The target is a DUF7253 domain-containing protein, possibly just one domain of it.

Target sequence: MARFYGIVGFGNTVEVRPGVMEDVIVEKPYYGDVLRPARSFEQGEKVISDVTASNRISVVADDYANENVFAIRFVEWKGVLWSVSNVEEQRPRLIFRLGEVYNGPRAPAPDSGDE

Starting antibody Fv, with heavy (HC) and light (LC) chains each numbered sequentially: VH: EVKLHQSGAELVNPGASVKISCKAPGYASADNWIEWVKQRPGHGLEWIGEIYTASGTANYNEKFKDKATFTADTSSNTAYMQLSSLTSDDSAVYYCAKIAFQYWGQGTTVTVSS VL: DIELTQSPSSMYASLGERVTITCKASQDVFRILNWFQQKPGKSPKTLIYHSKFLKDGVPSRFSGSGSGQDYSLIISSLEFEDMGIYYCLQVEDEVLTFGGGTKLELK

Folding the sequences together gives this model.
């Protein structure tokens, strides 16, 4: 059992101008546990074509995470952004199954010096 | 502010043992990790280790593996750290913490008499 | 173990000054780095978690930044109550380590 402490990215598509849509990403840190990888059943899994992340991440969810489960785009783990292939609710936790490497948009850098 | 509650100060003889308790409020029980930290004047903060209270699984800093022993009582949300074979180097304030150190105990001062 | 080197180890600053405290890690900690303030006789108090996220109730004059091995805590305009010792902590590694601390005193 190992600690997890990492960023979860939530994405919503919003209209920024009439007819113009953009993805807005919100990043928030969560923590919990890294669950041991389930062993893949060889007969039910493609061996050569798919990257199958076997690790599951259990986080202690807040209201934002529970309300925005459909918006989850990635989980940061080991310095890599991973897509989430499945989310399971087990109150007060959300359990993420990691998918492929995520290469989509991230939140803008915070504006700390200029308003 | 949420606070973890630790047991009171200890004054002990060299070679003795002490057991420090750390109780989390019920709403913090969703996180099962409890961290233990040592603070001596001139030595800063040192991580002693952690315990997963639901299973009792413990991870120790190698420096403290023969000094500290962690246990937990899941039903009361209480973790314990036992320090053994005390020397003057063990005189310090000891803290517990949860949720990536977002919540801290008030500290327990251990003084090993010379 | 991952070493965290804080700079400076101590400093004096005037009210209203911008203060920057740095924390350098011996290897990448992937922004899993927290900042704490400790006043004499008190427990540490969390200011910043995961490099840049401000804990609820912490004044907005505090901010954090950094990535990789290099991290900073910034106080935009120093106030009297900001006196104390500041520590960084990395939570990336299996062995958690703190920086040596930075003592901040008012002139």
């Amino acid at each position: 059992m190992a600690r997890f402490y990492g960023i979860v990215g939530f994405g919503n598509t919003v209209e920024v101008r009439p007819g113009v849509m953009e993805d807005v990403i919100v990043e928030k840190p969560y923590y919990g546990d890294v669950l041991r990888p389930a062993r893949s059943f060889e007969q039910g899994e493609k061996v050569i074509s798919d990257v199958t992340a076997s690790n599951r991440i259990s986080v202690v969810a807040d209201d934002y995470a529970n309300e925005n489960v459909f918006a989850i785009r990635f989980v940061e783990w080991k310095g890599v952004l991973w897509s989430v292939s499945n989310v399971e609710e087990q109150r007060p936790r959300l359990i993420f199954r990691l998918g492929e490497v995520y290469n989509g948009p991230r939140a803008p850098a915070p504006d700390s010096g200029d308003e | 502010e949420v606070k973890l509650h630790q047991s009171g100060a200890e004054l002990v003889n060299p070679g003795a043992s002490v057991k420090i308790s750390c109780k989390a409020p019920g709403y913090a029980s969703a996180d099962n990790w409890i961290e233990w930290v040592k603070q001596r004047p001139g030595h800063g903060l040192e991580w002693i280790g952690e315990i997963y209270t639901a299973s009792g699984t413990a991870n120790y800093n190698e420096k403290f593996k023969d000094k500290a022993t962690f246990t937990a009582d899941t039903s009361s949300n209480t973790a314990y750290m036992q320090l053994s074979s005390l020397t003057s180097d063990d005189s310090a304030v000891y803290y517990c913490a949860k949720i990536a150190f977002q919540y801290w105990g008030q500290g327990t001062t251990v003084t090993v008499s010379s | 173990d991952i070493e965290l080197t804080q700079s400076p180890s101590s400093m004096y600053a005037s009210l209203g000054e911008r203060v920057t405290i740095t924390c350098k890690a011996s290897q990448d900690v992937f922004r899993i780095l927290n900042w704490f303030q400790q006043k004499p006789g008190k427990s540490p108090k969390t200011l910043i978690y995961h490099s840049k996220f401000l804990k609820d109730g912490v004044p907005s004059r505090f901010s954090g930044s950094g990535s990789g091995q290099d991290y900073s805590l910034i106080i935009s305009s120093l106030e009297f109550e900001d006196m104390g010792i500041y520590y960084c902590l990395q939570v990336e590694d299996e062995v958690l380590t703190f920086g040596g601390g930075t003592k901040l005193e008012l002139k």

Every structure and effect on binding described here was computed, not measured, and reflects how a structure prediction model rated the interface.

## Round 1: HC 52

HC Tyr52→His, in CDR-H2, gave a better predicted binder than the starting design. The tyrosine had packed against target Met1 and Asp33 and hydrogen-bonded to Asp33. Histidine gave up the packing on Asp33 but kept the other two contacts, and HC Thr57 also came to rest on Met1. The smaller ring may have supplied the same hydrogen bond with less crowding. This design became the running best.

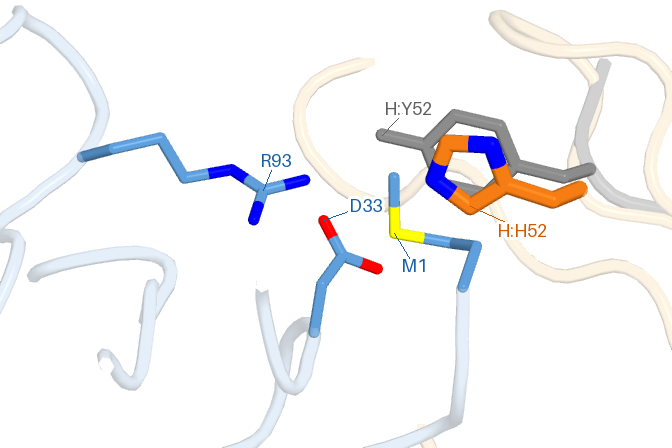
HC Tyr52→His beside target Met1, Asp33 and Arg93, with the old side chain in gray, the new one in orange and target residues in blue. Each close-up shows one of several predicted models, with close polar atoms joined by dashes; the text follows the consensus of the predictions, so the two can differ.

## Round 2: HC 33 and LC 31

With HC Trp33→Gln and LC Arg31→Asp, the design scored far below the running best. The CDR-H1 tryptophan had covered target Met1, Ala2 and Arg3 while hydrogen-bonding to Asp33 and the Gly32 backbone. The CDR-L1 arginine had formed a salt bridge with target Glu76, though it also lay near the like-charged Arg106.

Neither replacement held a steady contact. The bridge from HC Glu35 to target Arg3 and the bond from HC His52 to target Asp33 also disappeared. Losing the broad indole ring was a plausible cause, although the pairing left the blame unresolved.

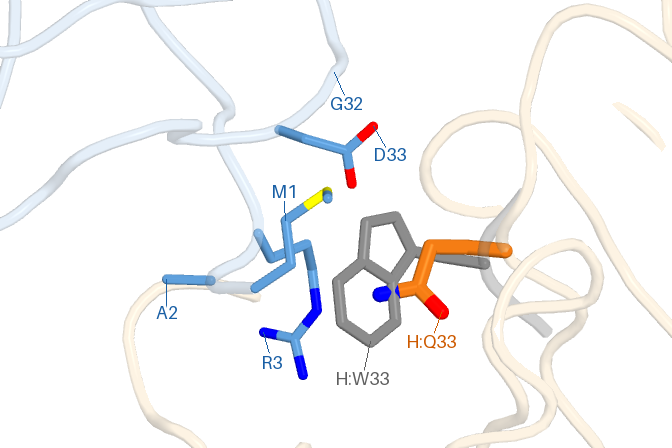
HC Trp33→Gln with target Met1, Ala2, Arg3, Gly32 and Asp33.

## Round 3: LC 96

LC Leu96→Phe, in CDR-L3, was expected to hurt binding severely. Both side chains packed on target Arg3, but the surroundings changed. HC Glu35 lost its salt bridge to Arg3, HC Trp33 lost its bond to the target Gly32 backbone, and HC Thr57 left target Met1. The rigid ring probably fitted poorly where the two chains met around the arginine. Leucine stayed.

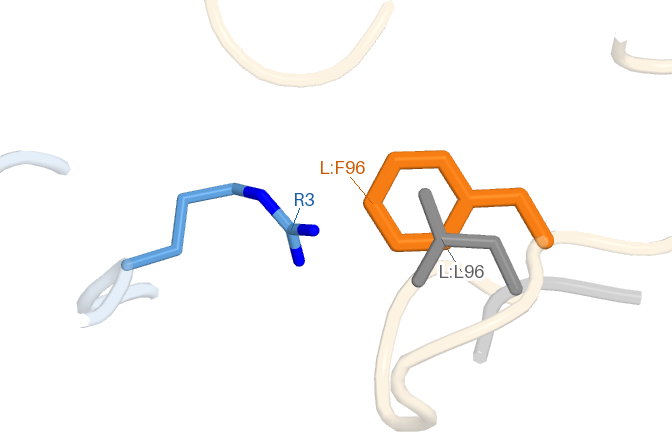
LC Leu96→Phe next to target Arg3.

## Round 4: HC 57

HC Thr57→Glu scored about level with the running best. Like threonine, the glutamate packed on target Met1 from CDR-H2, and it added a hydrogen bond to that residue's backbone. Elsewhere, LC Lys52 lost contact with target Pro110. A bond at the target's chain end may have offered little over bonding to water, and the mutation was not kept.

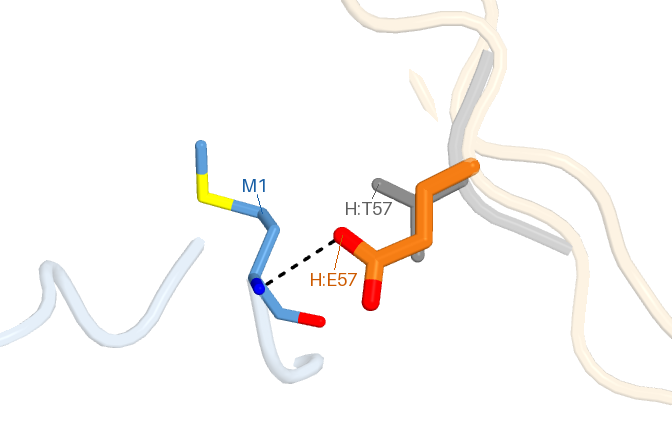
HC Thr57→Glu next to target Met1.

## Round 5: HC 32 and LC 31

HC Asn32→Gln together with LC Arg31→Leu made a poorer predicted binder. The CDR-H1 asparagine had only grazed target Asp33 and Arg93, and glutamine grazed Arg93 alone. The clearer change was on the light chain, where leucine could not replace the salt bridge to target Glu76 and found no lasting contact. That loss may have contributed, but neither mutation was tested alone, and both were dropped.

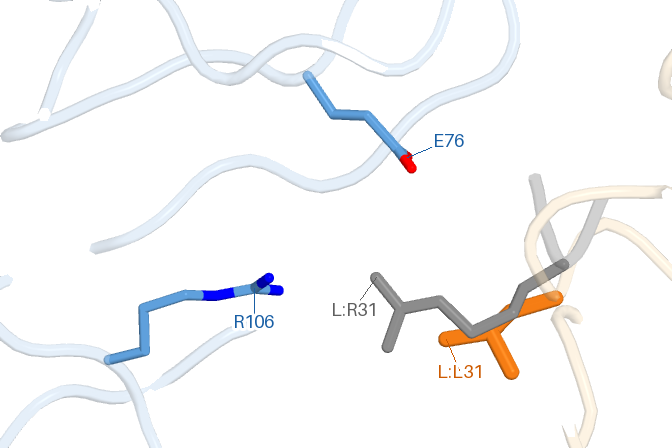
LC Arg31→Leu with target Glu76 and Arg106.

## Round 6: HC 35 and LC 31

The combination of HC Glu35→Tyr and LC Arg31→Tyr was far inferior by the score. Two salt bridges went at once, from HC Glu35 in CDR-H1 to target Arg3 and from LC Arg31 to target Glu76. Each tyrosine merely brushed the former partner.

HC Glu50 gained packing on target Arg3 and LC His50 gained a hydrogen bond to target Glu76, without making up the difference. Neutral rings were apparently poor substitutes for at least one of these charges, and the running best stood.

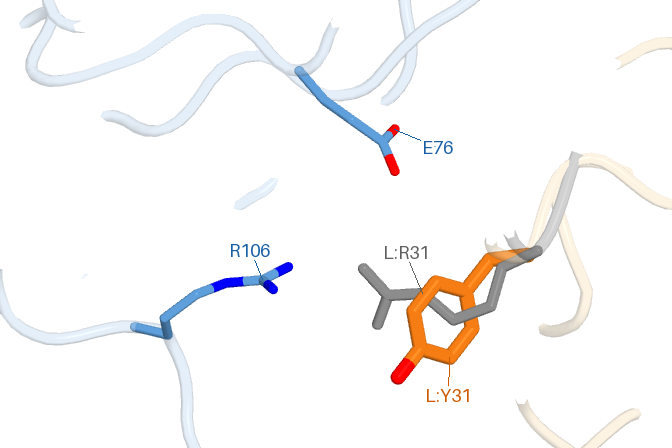
LC Arg31→Tyr with target Glu76 and Arg106.

## Round 7: HC 100 and LC 32

HC Ala100→Phe with LC Ile32→Trp scored well below the running best, a large drop. The original residues, in CDR-H3 and CDR-L1, both packed on target Tyr5. The rings kept that contact and reached further, phenylalanine to target Arg3 and tryptophan to target Gly6 and Pro29.

Meanwhile, HC Thr57 parted from target Met1, LC Phe30 from target Gly79, and LC Arg31 from target Glu76. Extra bulk over the Tyr5 strand may have pushed the neighboring loops out of place. Neither ring was retained.

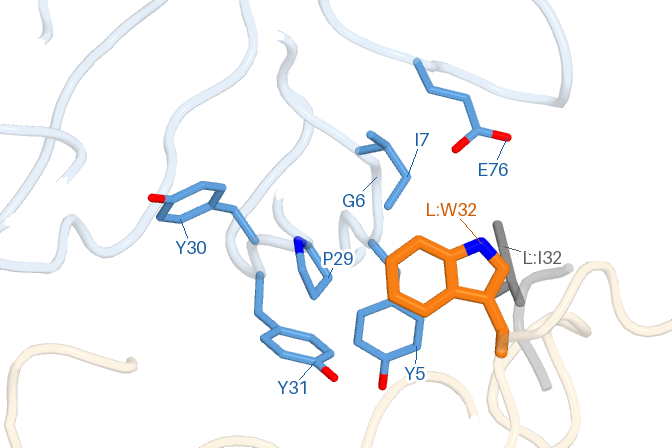
LC Ile32→Trp among target Tyr5, Gly6, Ile7, Pro29, Tyr30, Tyr31 and Glu76.

## Round 8: HC 99

HC Ile99→Val left predicted binding essentially unchanged. Valine packed on target Tyr31 from CDR-H3 just as isoleucine had, and LC Val91 picked up a contact with target Arg3. The extra carbon of isoleucine seemed to matter little, and it remained in the running best.

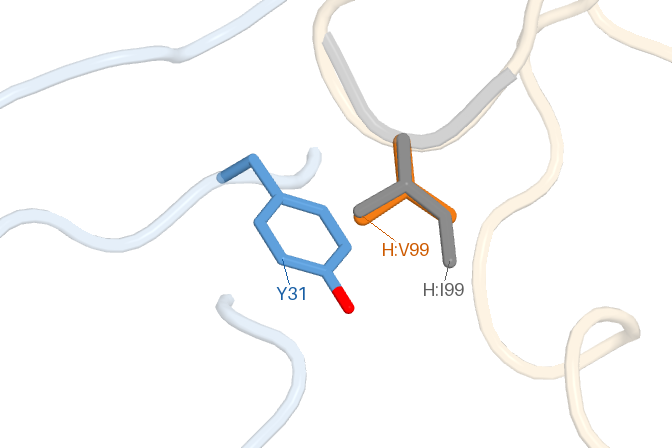
HC Ile99→Val against target Tyr31.

## Round 9: HC 52 and HC 99

Pairing HC His52→Asp with HC Ile99→Val produced a much poorer predicted binder. Histidine's packing on target Met1 and hydrogen bond to target Asp33 gave way to two carboxylates in close proximity. HC Trp33 lost its contacts with target Met1, Ala2 and Gly32, while the valine hardly reached target Tyr31.

Because the valine alone had been neutral in round 8, the aspartate was the likely cause, presumably through charge repulsion and loss of the ring. The pair was discarded.

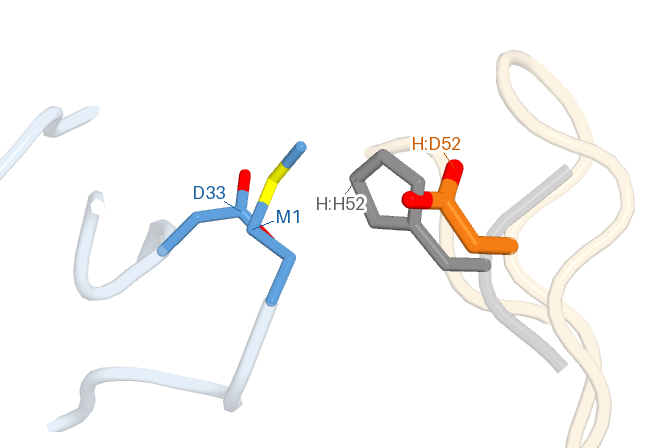
HC His52→Asp with target Met1 and Asp33.

## Round 10: LC 91 and LC 92

LC Val91→Leu and LC Glu92→Phe, both in CDR-L3, together scored above the running best. Leucine preserved valine's packing on target Tyr5 and its backbone hydrogen bond to target Arg3. The glutamate had scarcely touched target Lys78 despite their opposite charges, whereas phenylalanine packed against it. Lysine's long aliphatic stem can support a ring, which may explain the gain, though the leucine could also have contributed.

LC Arg31 lost its salt bridge to target Glu76, so that bridge appeared dispensable in this setting. Both mutations were carried forward.

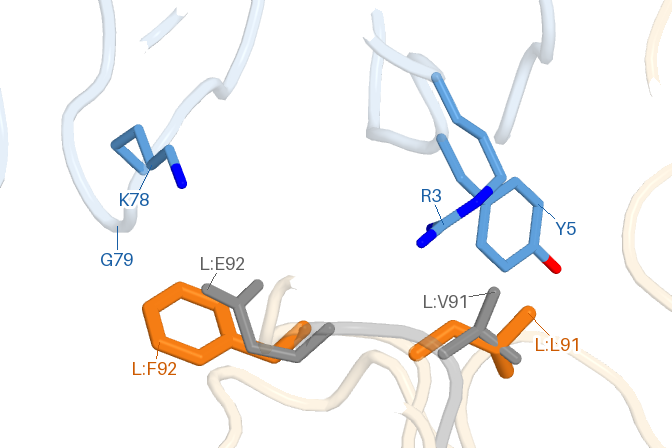
LC Val91→Leu and LC Glu92→Phe with target Arg3, Tyr5, Lys78 and Gly79.

## Round 11: LC 92 and LC 96

LC Phe92→Lys plus LC Leu96→Tyr was expected to hurt binding. The new lysine had no stable contact where phenylalanine had packed on target Lys78, whose charge it shared. Tyrosine made only glancing contact with target Arg3, and HC Trp33 lost its bond to the target Gly32 backbone, as in round 3. Either mutation could have been responsible, and neither was kept.

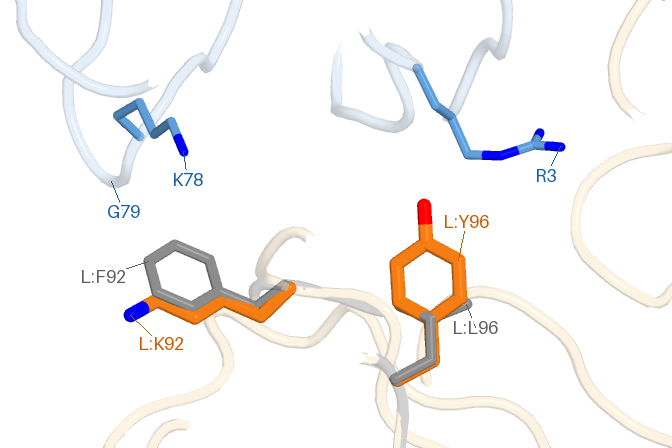
LC Leu96→Tyr and LC Phe92→Lys with target Arg3, Lys78 and Gly79.

## Round 12: LC 96

On its own, LC Leu96→Lys was inferior by the score. Leucine's packing on target Arg3 vanished with nothing steady in its place, as might be expected of a positive charge beside an arginine. The bond from HC Trp33 to target Gly32 was lost again. All three replacements at this position had now coincided with that loss, suggesting that a compact, nonpolar side chain helped seat the neighboring heavy chain. Leucine was retained.

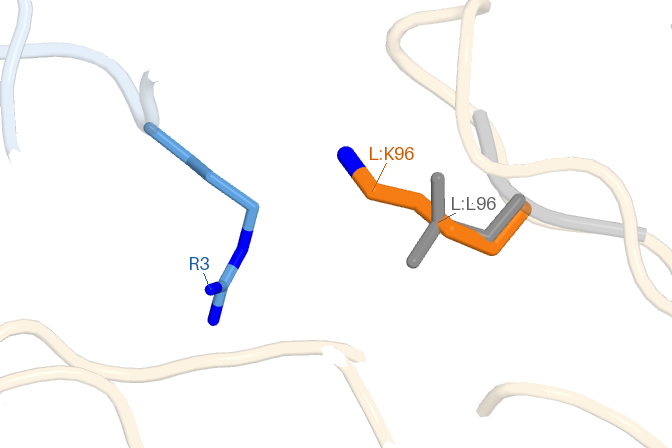
LC Leu96→Lys next to target Arg3.

## Round 13: HC 99 and LC 32

HC Ile99→Asn with LC Ile32→Ala yielded a better predicted binder. Asparagine still packed on target Tyr31 and added a hydrogen bond that neither isoleucine nor valine could offer. Alanine maintained the contact with target Tyr5 using less bulk.

HC Ala100 gained packing on target Tyr31 and HC Glu50 on target Arg3, although HC Asp31 came close to the like-charged target Asp33. The new bond, a closer fit, or both may have accounted for the improvement. The pair entered the running best.

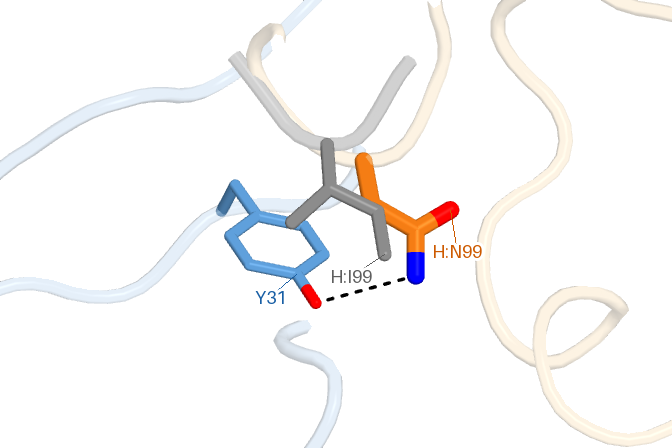
HC Ile99→Asn against target Tyr31.

## Round 14: HC 55 and LC 30

The score barely moved with HC Ser55→Thr and LC Phe30→His. Serine and threonine in CDR-H2 both just skimmed target Met1, and histidine in CDR-L1 lay on target Gly79 as phenylalanine had. Either flat ring seemed adequate against a residue with no side chain. The running best stayed as it was.

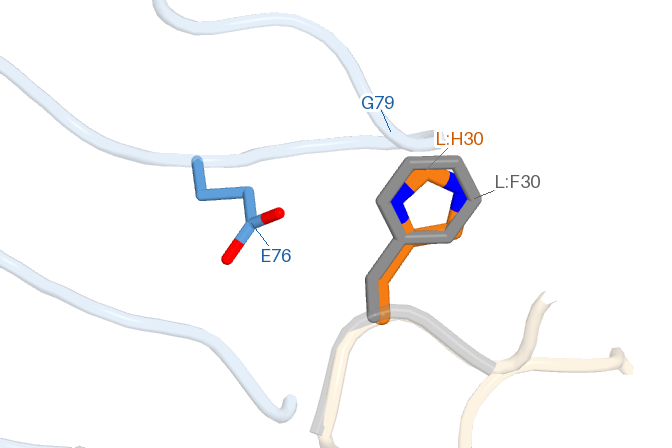
LC Phe30→His with target Glu76 and Gly79.

## Round 15: LC 53 and LC 92

LC Phe53→Val and LC Phe92→Leu scored below the running best. In CDR-L2, valine still packed on target Pro29, though it offered less surface than a ring. In CDR-L3, leucine failed to hold the contact with target Lys78, hinting that hydrophobicity alone was insufficient there. The two effects could not be separated, and both phenylalanines stayed.

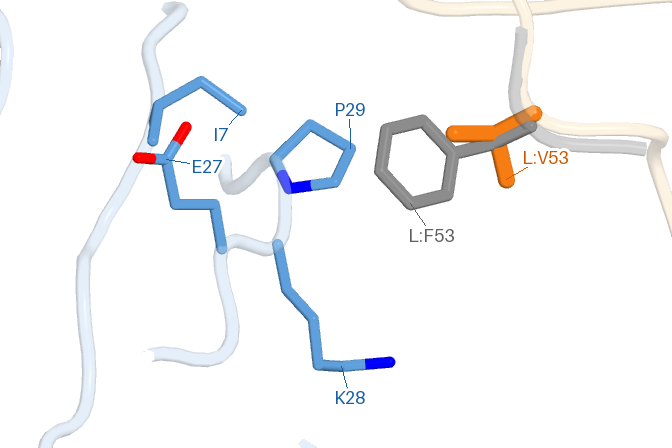
LC Phe53→Val with target Ile7, Glu27, Lys28 and Pro29.

## The final design

The best design overall came from round 13 and carried HC Tyr52→His, HC Ile99→Asn, LC Ile32→Ala, LC Val91→Leu and LC Glu92→Phe. It scored far above the start, and its interface was predicted with confidence.

Final sequence: VH: EVKLHQSGAELVNPGASVKISCKAPGYASADNWIEWVKQRPGHGLEWIGEIHTASGTANYNEKFKDKATFTADTSSNTAYMQLSSLTSDDSAVYYCAKNAFQYWGQGTTVTVSS VL: DIELTQSPSSMYASLGERVTITCKASQDVFRALNWFQQKPGKSPKTLIYHSKFLKDGVPSRFSGSGSGQDYSLIISSLEFEDMGIYYCLQLFDEVLTFGGGTKLELK

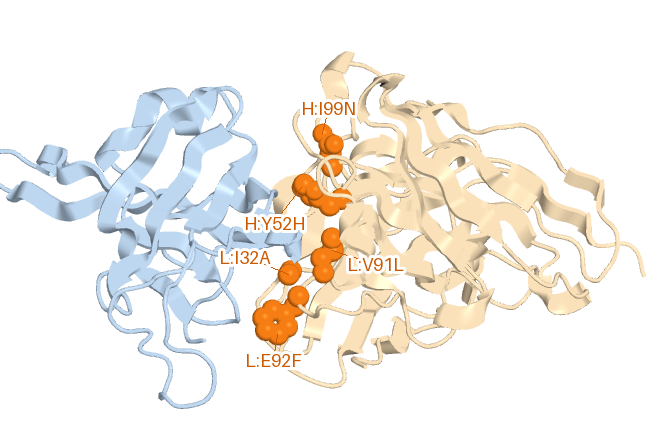
The whole final complex, with the target in pale blue, the binder in pale orange and side chains that differ from the start as orange spheres.

## What the predictions favored

The modelled interface centered on target Met1 to Tyr5 and Pro29 to Asp33. Around target Arg3, the predictions favored the acidic HC Glu35 and Glu50, the broad ring of HC Trp33 and a compact leucine at LC 96. Target Asp33 suited a ring able to donate a hydrogen bond at HC 52, with histidine ahead of tyrosine.

At target Tyr5 and Tyr31, the best design used alanines at HC 100 and LC 32, leucine at LC 91 and a hydrogen-bonding asparagine at HC 99. Further out, the predictions favored phenylalanines at LC 53 and LC 92, against target Pro29 and Lys78. These preferences came from paired mutations and were less certain individually. HC 55, HC 57 and LC 30 tolerated the replacements tried.

The predictions argued against an acid at HC 52, an aromatic or basic residue at LC 96, and large rings placed together over target Tyr5. Designs that lost the bridge from HC Glu35 to target Arg3 consistently scored far lower, even when they gained contacts elsewhere.